# Mutating a minibinder against a Micrococcaceae Hpt domain protein

The target was an Hpt domain protein from Micrococcaceae.

Target sequence: MRATTAPLHTLVSTCPGGNSPSTGAHGSSSRPLLDPAVLDKLRADLDDYEEVWRVFVRNFIAALPLKTDRLRLAMTTGDLTGAIDALLSIKTASQQVGAERLAALAGDLELAVREATRDRDPSGVLPWLAAEHLPRILQRAGQTCYILESHLKKTP

Starting minibinder sequence: SRSLRQRIIRERREIFRENADPRLVRHVLNFLDQYRGRRTDEEFLHVIDNYRIAVEEIRRRRRRRR

The two are predicted to dock like this:
């Protein structure tokens, strides 16, 4: 009774023709999760021997869950001013560490929020926009923190 | 807005007044200068605030090590 066994242990574990960045997993407009040039510039500018760049990155990692929770709360309660503030906080902090995809997602939602609330009650639209946008923002926030933590571990 | 610009000026002054690290100052100035004309005053305030928080943490760490 081995009907559940795959005929080959590895069904071409690597995509043929190089890394399939052209695969359906990512569209052609995908932005990098982390731009290493921005992070490298942060490290070079802030001189590592007093751990200044590490403090900056650790503060970003520690604050990001609080920023996204503030965003979620503002959107689910229809707090337009609070939602815009949280989105700008996420966008700018992400840009400062090179988290370009997270920054782009926050910017996209900021524009969507401003557009959708131009002539409409925020409490009528913000929860809907949150359901549409927040899952991806939260996913990218977690991925961003994971990668940044690996950069912190590279030197003692 | 003019009131936001005054807040930006005030918050920027606090960063430089309380931080003697010239590399941090240079980094902040270069980062803000890259986006001149492409950021709203609200965005600048958030950028400055993020740096101020990091400076405060650096100062706390230095005090504990003394």
């Amino acid at each position: 009774m081995r009907a559940t066994t795959a005929p080959l242990h590895t069904l071409v574990s690597t995509c043929p023709g190089g890394n399939s960045p052209s695969t359906g997993a990512h569209g052609s407009s995908s932005r990098p999760l982390l731009d290493p040039a921005v992070l490298d510039k942060l490290r070079a500018d802030l001189d590592d021997y007093e751990e200044v760049w590490r403090v900056f990155v650790r503060n970003f990692i520690a604050a990001l869950p609080l920023k996204t929770d503030r965003l979620r709360l503002a959107m689910t309660t229809g707090d337009l001013t609070g939602a815009i503030d949280a989105l700008l906080s996420i966008k700018t902090a992400s840009q400062q560490v090179g988290a370009e995809r997270l920054a782009a997602l926050a910017g996209d939602l900021e524009l969507a929020v401003r557009e959708a609330t131009r002539d409409r009650d925020p409490s009528g639209v913000l929860p809907w926009l949150a359901a549409e946008h927040l899952p991806r923002i939260l996913q990218r926030a977690g991925q961003t923190c994971y990668i940044l933590e690996s950069h912190l571990k590279k030197t003692p | 807005s003019r009131s936001l610009r005054q807040r930006i000026i005030r918050e920027r002054r606090e960063i430089f007044r309380e931080n003697a690290d010239p590399r941090l100052v240079r980094h902040v100035l270069n980062f803000l200068d890259q986006y001149r004309g492409r950021r709203t005053d609200e965005e600048f305030l958030h950028v400055i605030d993020n740096y101020r928080i990091a400076v405060e943490e650096i100062r706390r760490r230095r005090r504990r090590r003394r």

All structures and binding outcomes described here were predicted computationally rather than measured.

## 1. E42M and R62I

Together, E42M and R62I were predicted to be neutral, so the starting design remained the baseline. In the binder's third helix, Glu42 had rested against target Leu88, whereas methionine only grazed target Asp85 and Leu88. Farther along that helix, replacing Arg62 removed a salt bridge to target Glu50. Neither original contact seemed essential, although the two effects could have offset each other.

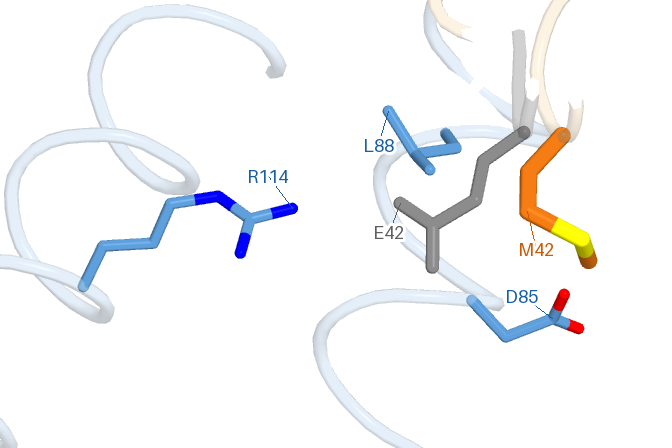
E42M near target Asp85, Leu88 and Arg114, with the old side chain in gray, the new one in orange and target residues in blue. Each close-up shows one of several predicted models, with close polar atoms joined by dashes; the text follows the consensus of the predictions, so the two can differ.

## 2. H27L and R39W

With H27L and R39W, predicted binding was stronger, and this mutant became the baseline. His27, in binder helix 2, had touched target Leu42, Asp45 and Leu46 and hydrogen-bonded to Asp45. The binder now sat differently, with its Leu27 against target Tyr49. In a binder loop, Trp39 only brushed target Thr92 and Gln95, whereas arginine had hydrogen-bonded to the latter. Binder Leu24 and Phe31 also lost contacts, so the gain had no clear local explanation, and neither mutation could be credited alone.

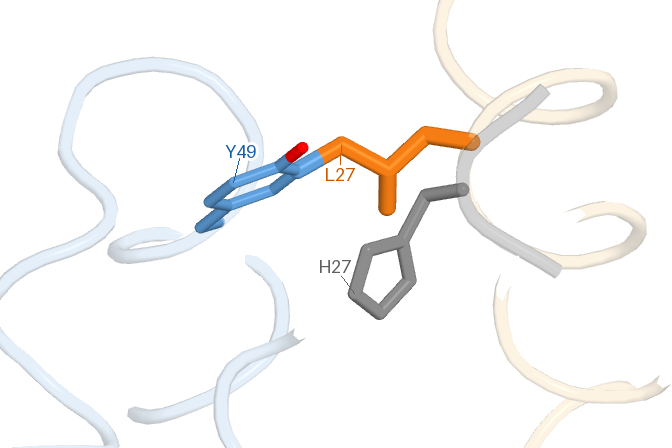
H27L beside target Tyr49, with the old binder overlaid on the new pose.

## 3. H46W

H46W was predicted to be strongly deleterious. His46, in binder helix 3, had hydrogen-bonded to target Asp85 while nestling against Leu88, Ser89 and Thr92 on the same target helix. The tryptophan mutant could not be placed reliably on the target. The larger ring may not have fitted, but there were no trustworthy new contacts to confirm this.

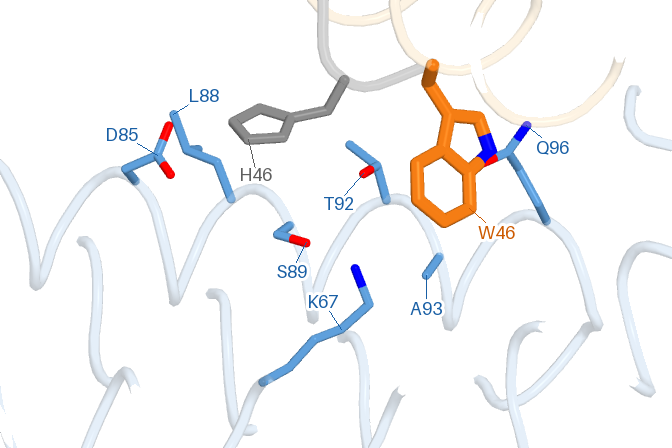
H46W overlaid on the earlier design's pose, with target Lys67, Asp85, Leu88, Ser89, Thr92, Ala93 and Gln96.

## 4. I58V

Predicted binding was weaker with I58V. In binder helix 3, Ile58 had lain against target Glu51, Val52 and Val55. Valine, one carbon smaller, kept the first two but no longer reached Val55. Covering nonpolar surface generally favors association, so even this conservative trim probably left a useful patch exposed.

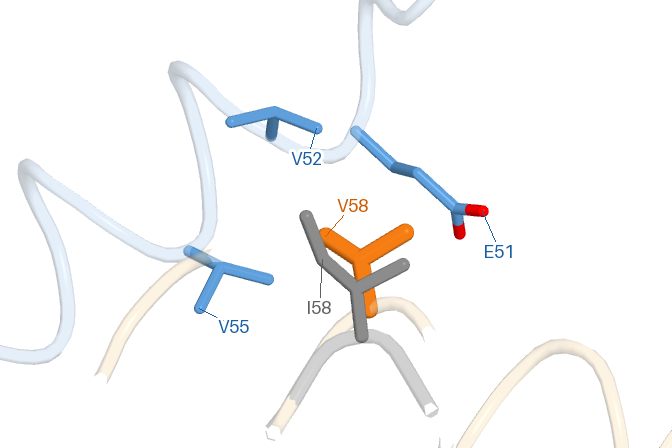
I58V with target Glu51, Val52 and Val55.

## 5. L27F and E57M

The combination of L27F and E57M was predicted to be deleterious. The binder moved, and its residue 27 exchanged target Tyr49 for Leu42 and Leu46. In binder helix 3, Glu57 had leaned on target Val55, while methionine made only glancing contact with target Asn59. The new hydrophobic contacts evidently did not suffice, though either mutation could have caused the setback.

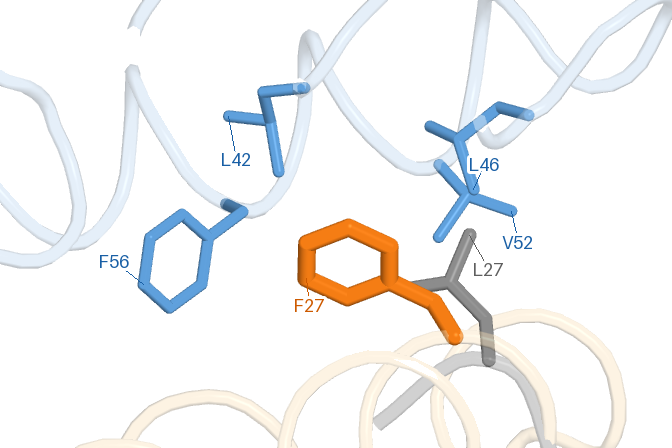
L27F with target Leu42, Leu46, Val52 and Phe56, the old binder superimposed on the new pose.

## 6. H46A

H46A made predicted binding much weaker. Alanine could not supply the hydrogen bond from binder position 46 to target Asp85, and its methyl group scarcely reached target Leu88, Ser89 and Thr92. The binder also shifted. Since both a larger and a smaller residue had fared badly, the site appeared to need histidine's particular fit and polarity.

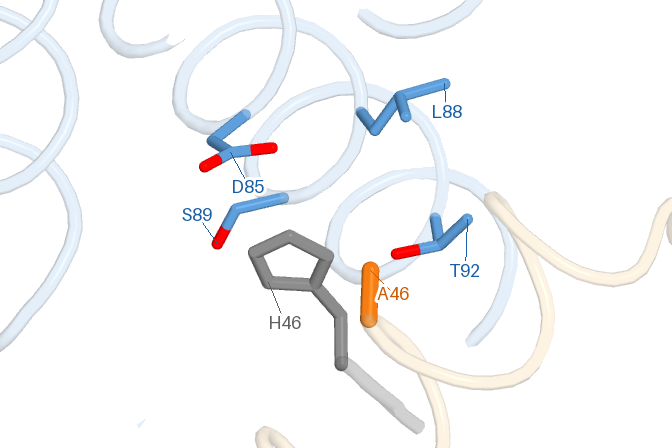
H46A with target Asp85, Leu88, Ser89 and Thr92.

## 7. Y51F

Y51F was predicted to be beneficial and joined H27L and R39W in the baseline. Tyr51, in binder helix 3, had contacted target Phe56; phenylalanine kept that partner and added target Leu46. Removing the hydroxyl plausibly let the ring settle better on this hydrophobic patch. New contacts also appeared between binder Phe31, Tyr35 and Trp39 and target Leu42, Asp45 and Gln96, respectively.

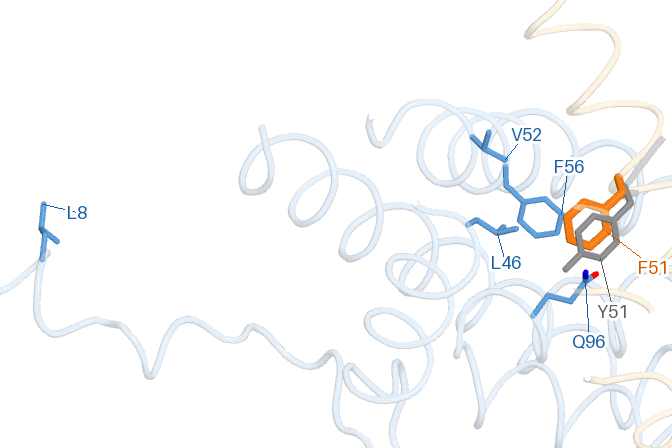
Y51F with target Leu8, Leu46, Val52, Phe56 and Gln96.

## 8. I53A

I53A left predicted binding about the same and was not kept. Ile53, in binder helix 3, had only skimmed target Asn59. The alanine mutant made a backbone hydrogen bond with that residue, and binder Arg62 formed a salt bridge to target Glu50. The isoleucine side chain apparently contributed little.

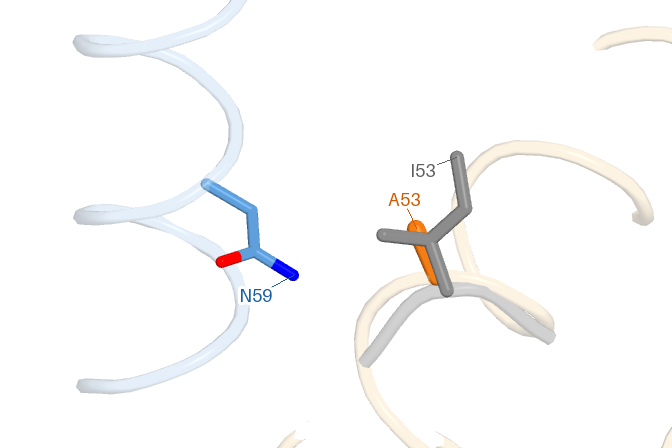
I53A beside target Asn59.

## 9. F31L and N50F

The mutant carrying F31L and N50F was predicted to be neutral, leaving the baseline unchanged. In binder helix 2, residue 31 kept target Asp45 but traded Leu42 for Leu46. In helix 3, Phe50 gave up asparagine's hydrogen bond to target Gln96 while touching target Phe56, Phe60, Ala93 and Gln96. Other contacts came and went, including a new salt bridge from binder Arg23 to target Asp47. Broader packing may have balanced the losses.

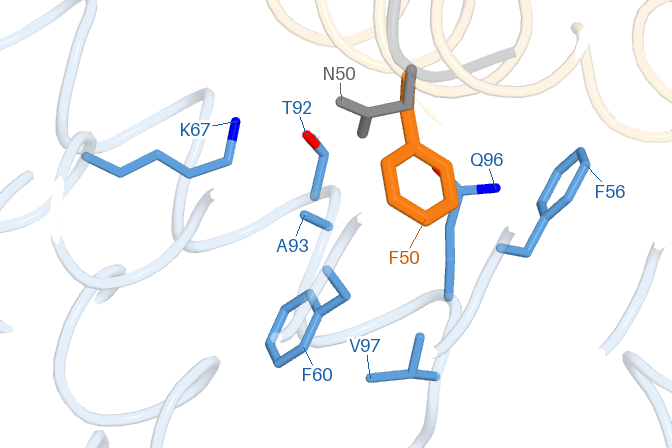
N50F with target Phe56, Phe60, Lys67, Thr92, Ala93, Gln96 and Val97.

## 10. E43R

Predicted binding was far weaker after E43R. Glu43, in binder helix 3, had formed a salt bridge with target Lys91, despite lying near the negative target Glu110. Arginine put a positive charge beside that lysine instead. It hydrogen-bonded to target Thr92 and Gln95, but binder Tyr35 and Trp39 lost their own hydrogen bonds to the target. Turning attraction into repulsion was a likely part of the cost.

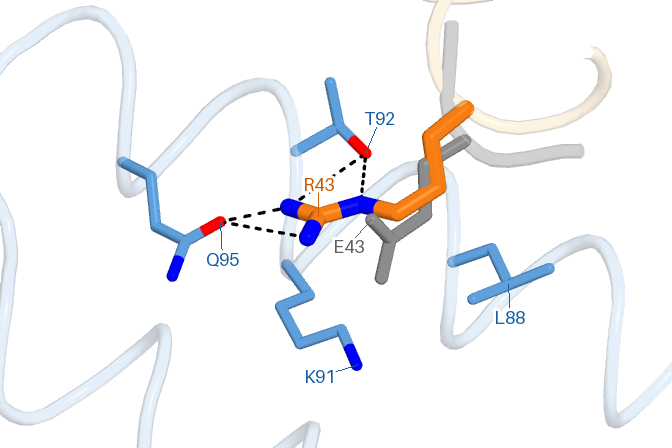
E43R with target Leu88, Lys91, Thr92 and Gln95.

## 11. H46G

H46G was predicted to be severely deleterious. Without a side chain, binder residue 46 lost its hydrogen bond to target Asp85 and its packing there and on Leu88 and Ser89, leaving only a faint touch on target Thr92. Binder Tyr35 also stopped packing against target Asp45. Glycine can destabilize helices, but helix-friendly alanine had also done badly, which pointed to the missing histidine contacts.

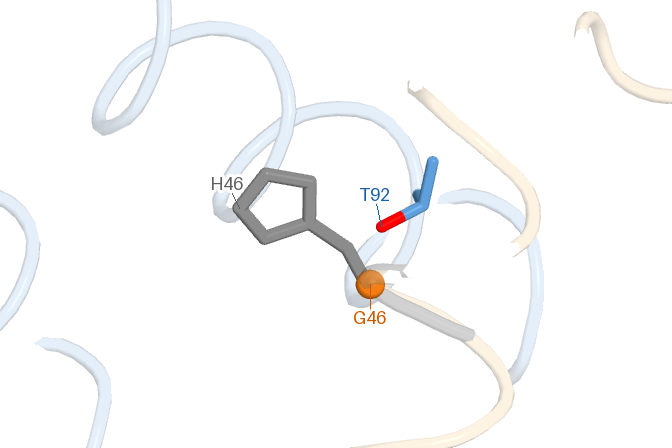
H46G near target Thr92, with the old binder overlaid on the new pose.

## 12. E43F and E57D

Pairing E43F with E57D gave much weaker predicted binding. Binder Phe43 could not form the salt bridge to target Lys91 and hardly met target Thr92 and Gln96. The binder repositioned, and its Tyr35 and Trp39 lost contacts. Binder Asp57 still touched target Val55, as glutamate had, making position 43 the likelier cause, although this mutant did not separate the two.

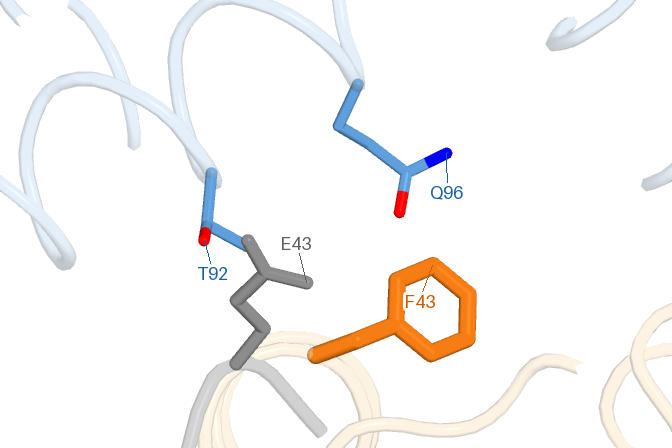
E43F near target Thr92 and Gln96, with the old binder superimposed on the new pose.

## 13. F31L and A54I

F31L with A54I was predicted to be deleterious. In binder helix 3, Ala54 had touched target Phe56, and isoleucine also reached target Leu46 and Val52. However, the binder shifted, its residue 31 left target Leu42 and Asp45 without finding a stable partner, and its Tyr35 lost a hydrogen bond to Asp45. Despite some new contacts elsewhere, the added bulk may have displaced helix 2, or the smaller Leu31 may have held it less well.

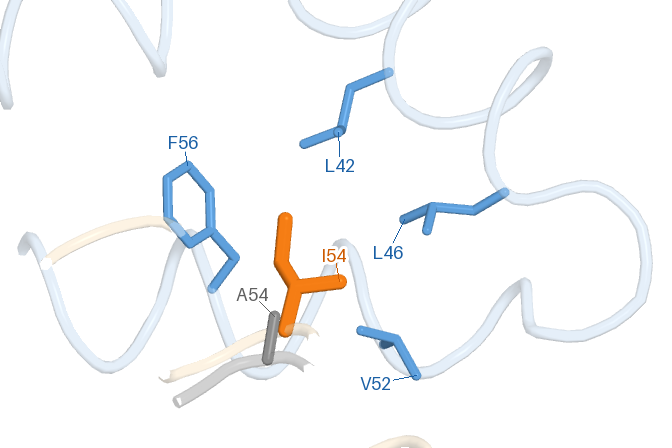
A54I with target Leu42, Leu46, Val52 and Phe56, the old binder overlaid on the new pose.

## 14. H46Q

H46Q weakened predicted binding. Glutamine at binder position 46 still lay against target Leu88 and Ser89 but lost both the packing and the hydrogen bond with target Asp85. A salt bridge gained between binder Arg62 and target Glu50 did not make up the difference. The penalty was milder than for tryptophan, alanine or glycine, perhaps because glutamine came closest to histidine in size and polarity.

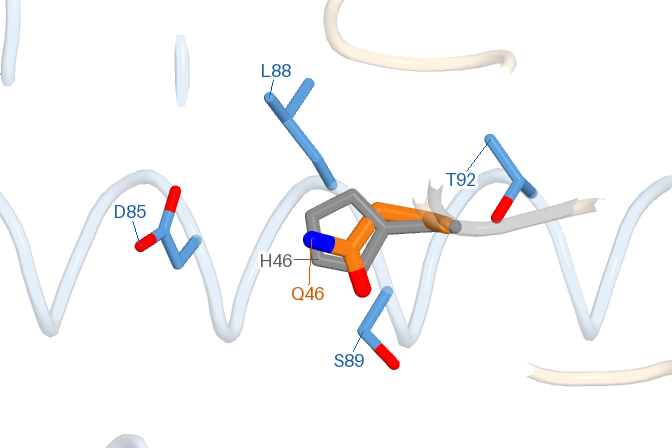
H46Q with target Asp85, Leu88, Ser89 and Thr92.

## 15. F31Y

Predicted binding was stronger with F31Y, which was added to the baseline. Binder Phe31 had rested on target Leu42 and Asp45. Tyrosine lay against target Asp45 and Leu46 and hydrogen-bonded to target Gln96. Elsewhere, binder Arg62 and Arg65 gained salt bridges to target Glu50, while binder Ala54 lost touch with target Phe56. A hydroxyl had been unfavorable at binder position 51, but here it found a polar partner, which probably explained the contrast.

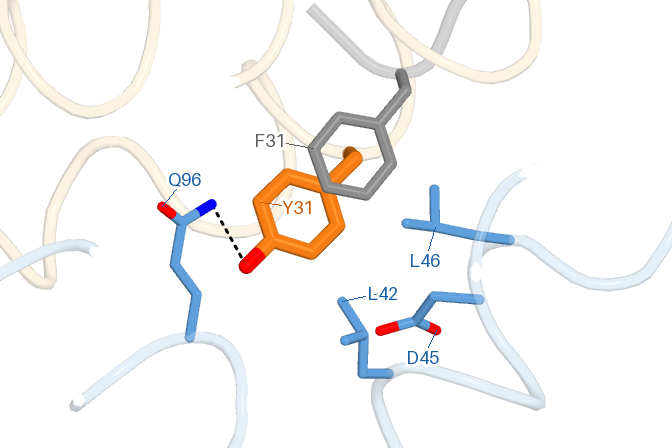
F31Y with target Leu42, Asp45, Leu46 and Gln96.

## 16. R66Q

R66Q was predicted to be neutral and was not carried forward. Neither arginine nor glutamine at the binder's C-terminal tip made lasting contact with the target, so removing this charge presumably disturbed little.

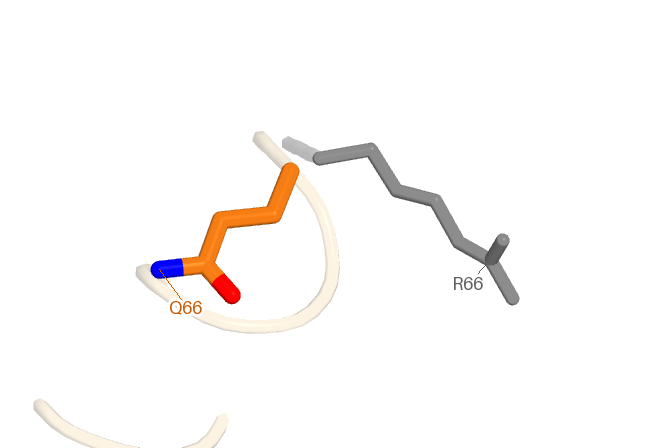
R66Q, with no target residue near enough to be drawn.

## 17. E43H and I53D

Together, E43H and I53D were predicted to be highly deleterious. Binder His43 touched target Leu88 and Thr92 but lacked glutamate's salt bridge to target Lys91. Binder Asp53, like isoleucine, only grazed target Asn59. Some contacts formed elsewhere, but binder Tyr31 lost its hydrogen bond to target Gln96. Although I53D could have contributed, every replacement of Glu43 had broken the same salt bridge and come with a large predicted loss.

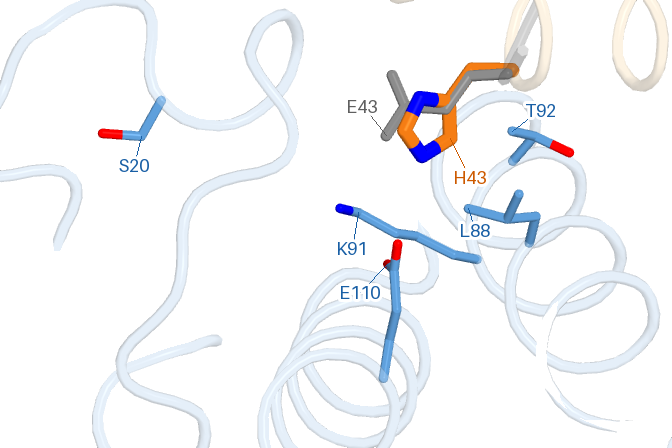
E43H with target Ser20, Leu88, Lys91, Thr92 and Glu110.

## 18. L24F

L24F led to weaker predicted binding. Leu24, in binder helix 2, had contacted target Tyr49, and phenylalanine added target Val52. Yet the hydrogen bond from binder Tyr31 to target Gln96 disappeared, as did the salt bridge from binder Arg62 to target Glu50. The larger ring may have gained local packing at the expense of more distant polar contacts.

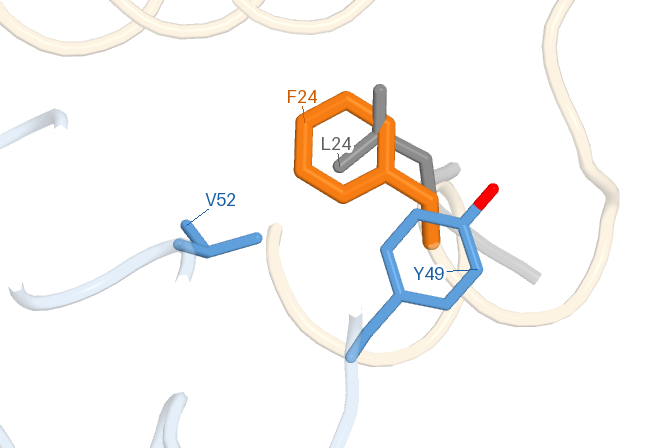
L24F with target Tyr49 and Val52.

## The best design and what the target wants

Mutant 15 was the best overall, carrying H27L, F31Y, R39W and Y51F. Its predicted binding was far stronger than that of the starting design, and its interface was modelled with confidence.

Final sequence: SRSLRQRIIRERREIFRENADPRLVRLVLNYLDQYRGRWTDEEFLHVIDNFRIAVEEIRRRRRRRR

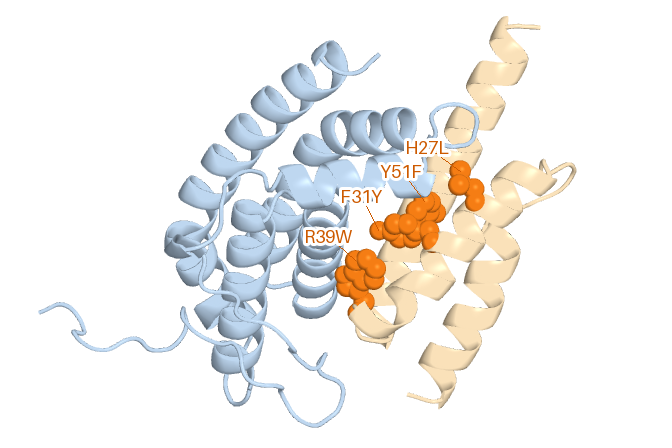
The whole final complex, with the target in pale blue, the binder in pale orange and side chains that differ from the start as orange spheres.

The predictions favored two polar anchors on binder helix 3: a glutamate at position 43 to pair with target Lys91, and a histidine at 46 to hydrogen-bond with target Asp85 while fitting against Leu88, Ser89 and Thr92. Farther along, they favored hydrophobic side chains, with binder Phe51 on target Leu46 and Phe56, and binder Ile58 spanning target Val52 and Val55.

On binder helix 2, they preferred tyrosine at 31, which combined ring packing with a hydrogen bond to target Gln96, and leucine over phenylalanine at 24. Binder Leu27 and the loop residue Trp39 were favored as a pair, with their separate contributions unresolved. Binder positions 53 and 66 tolerated alanine and glutamine, respectively.

The predictions argued against replacing binder Glu43 or His46, shortening Ile58, or restoring the hydroxyl at 51. They also gave no support to adding bulk simply to touch more of the target: mutants with larger side chains at binder positions 24, 50 or 54 packed more widely but lost hydrogen bonds, and none had stronger predicted binding.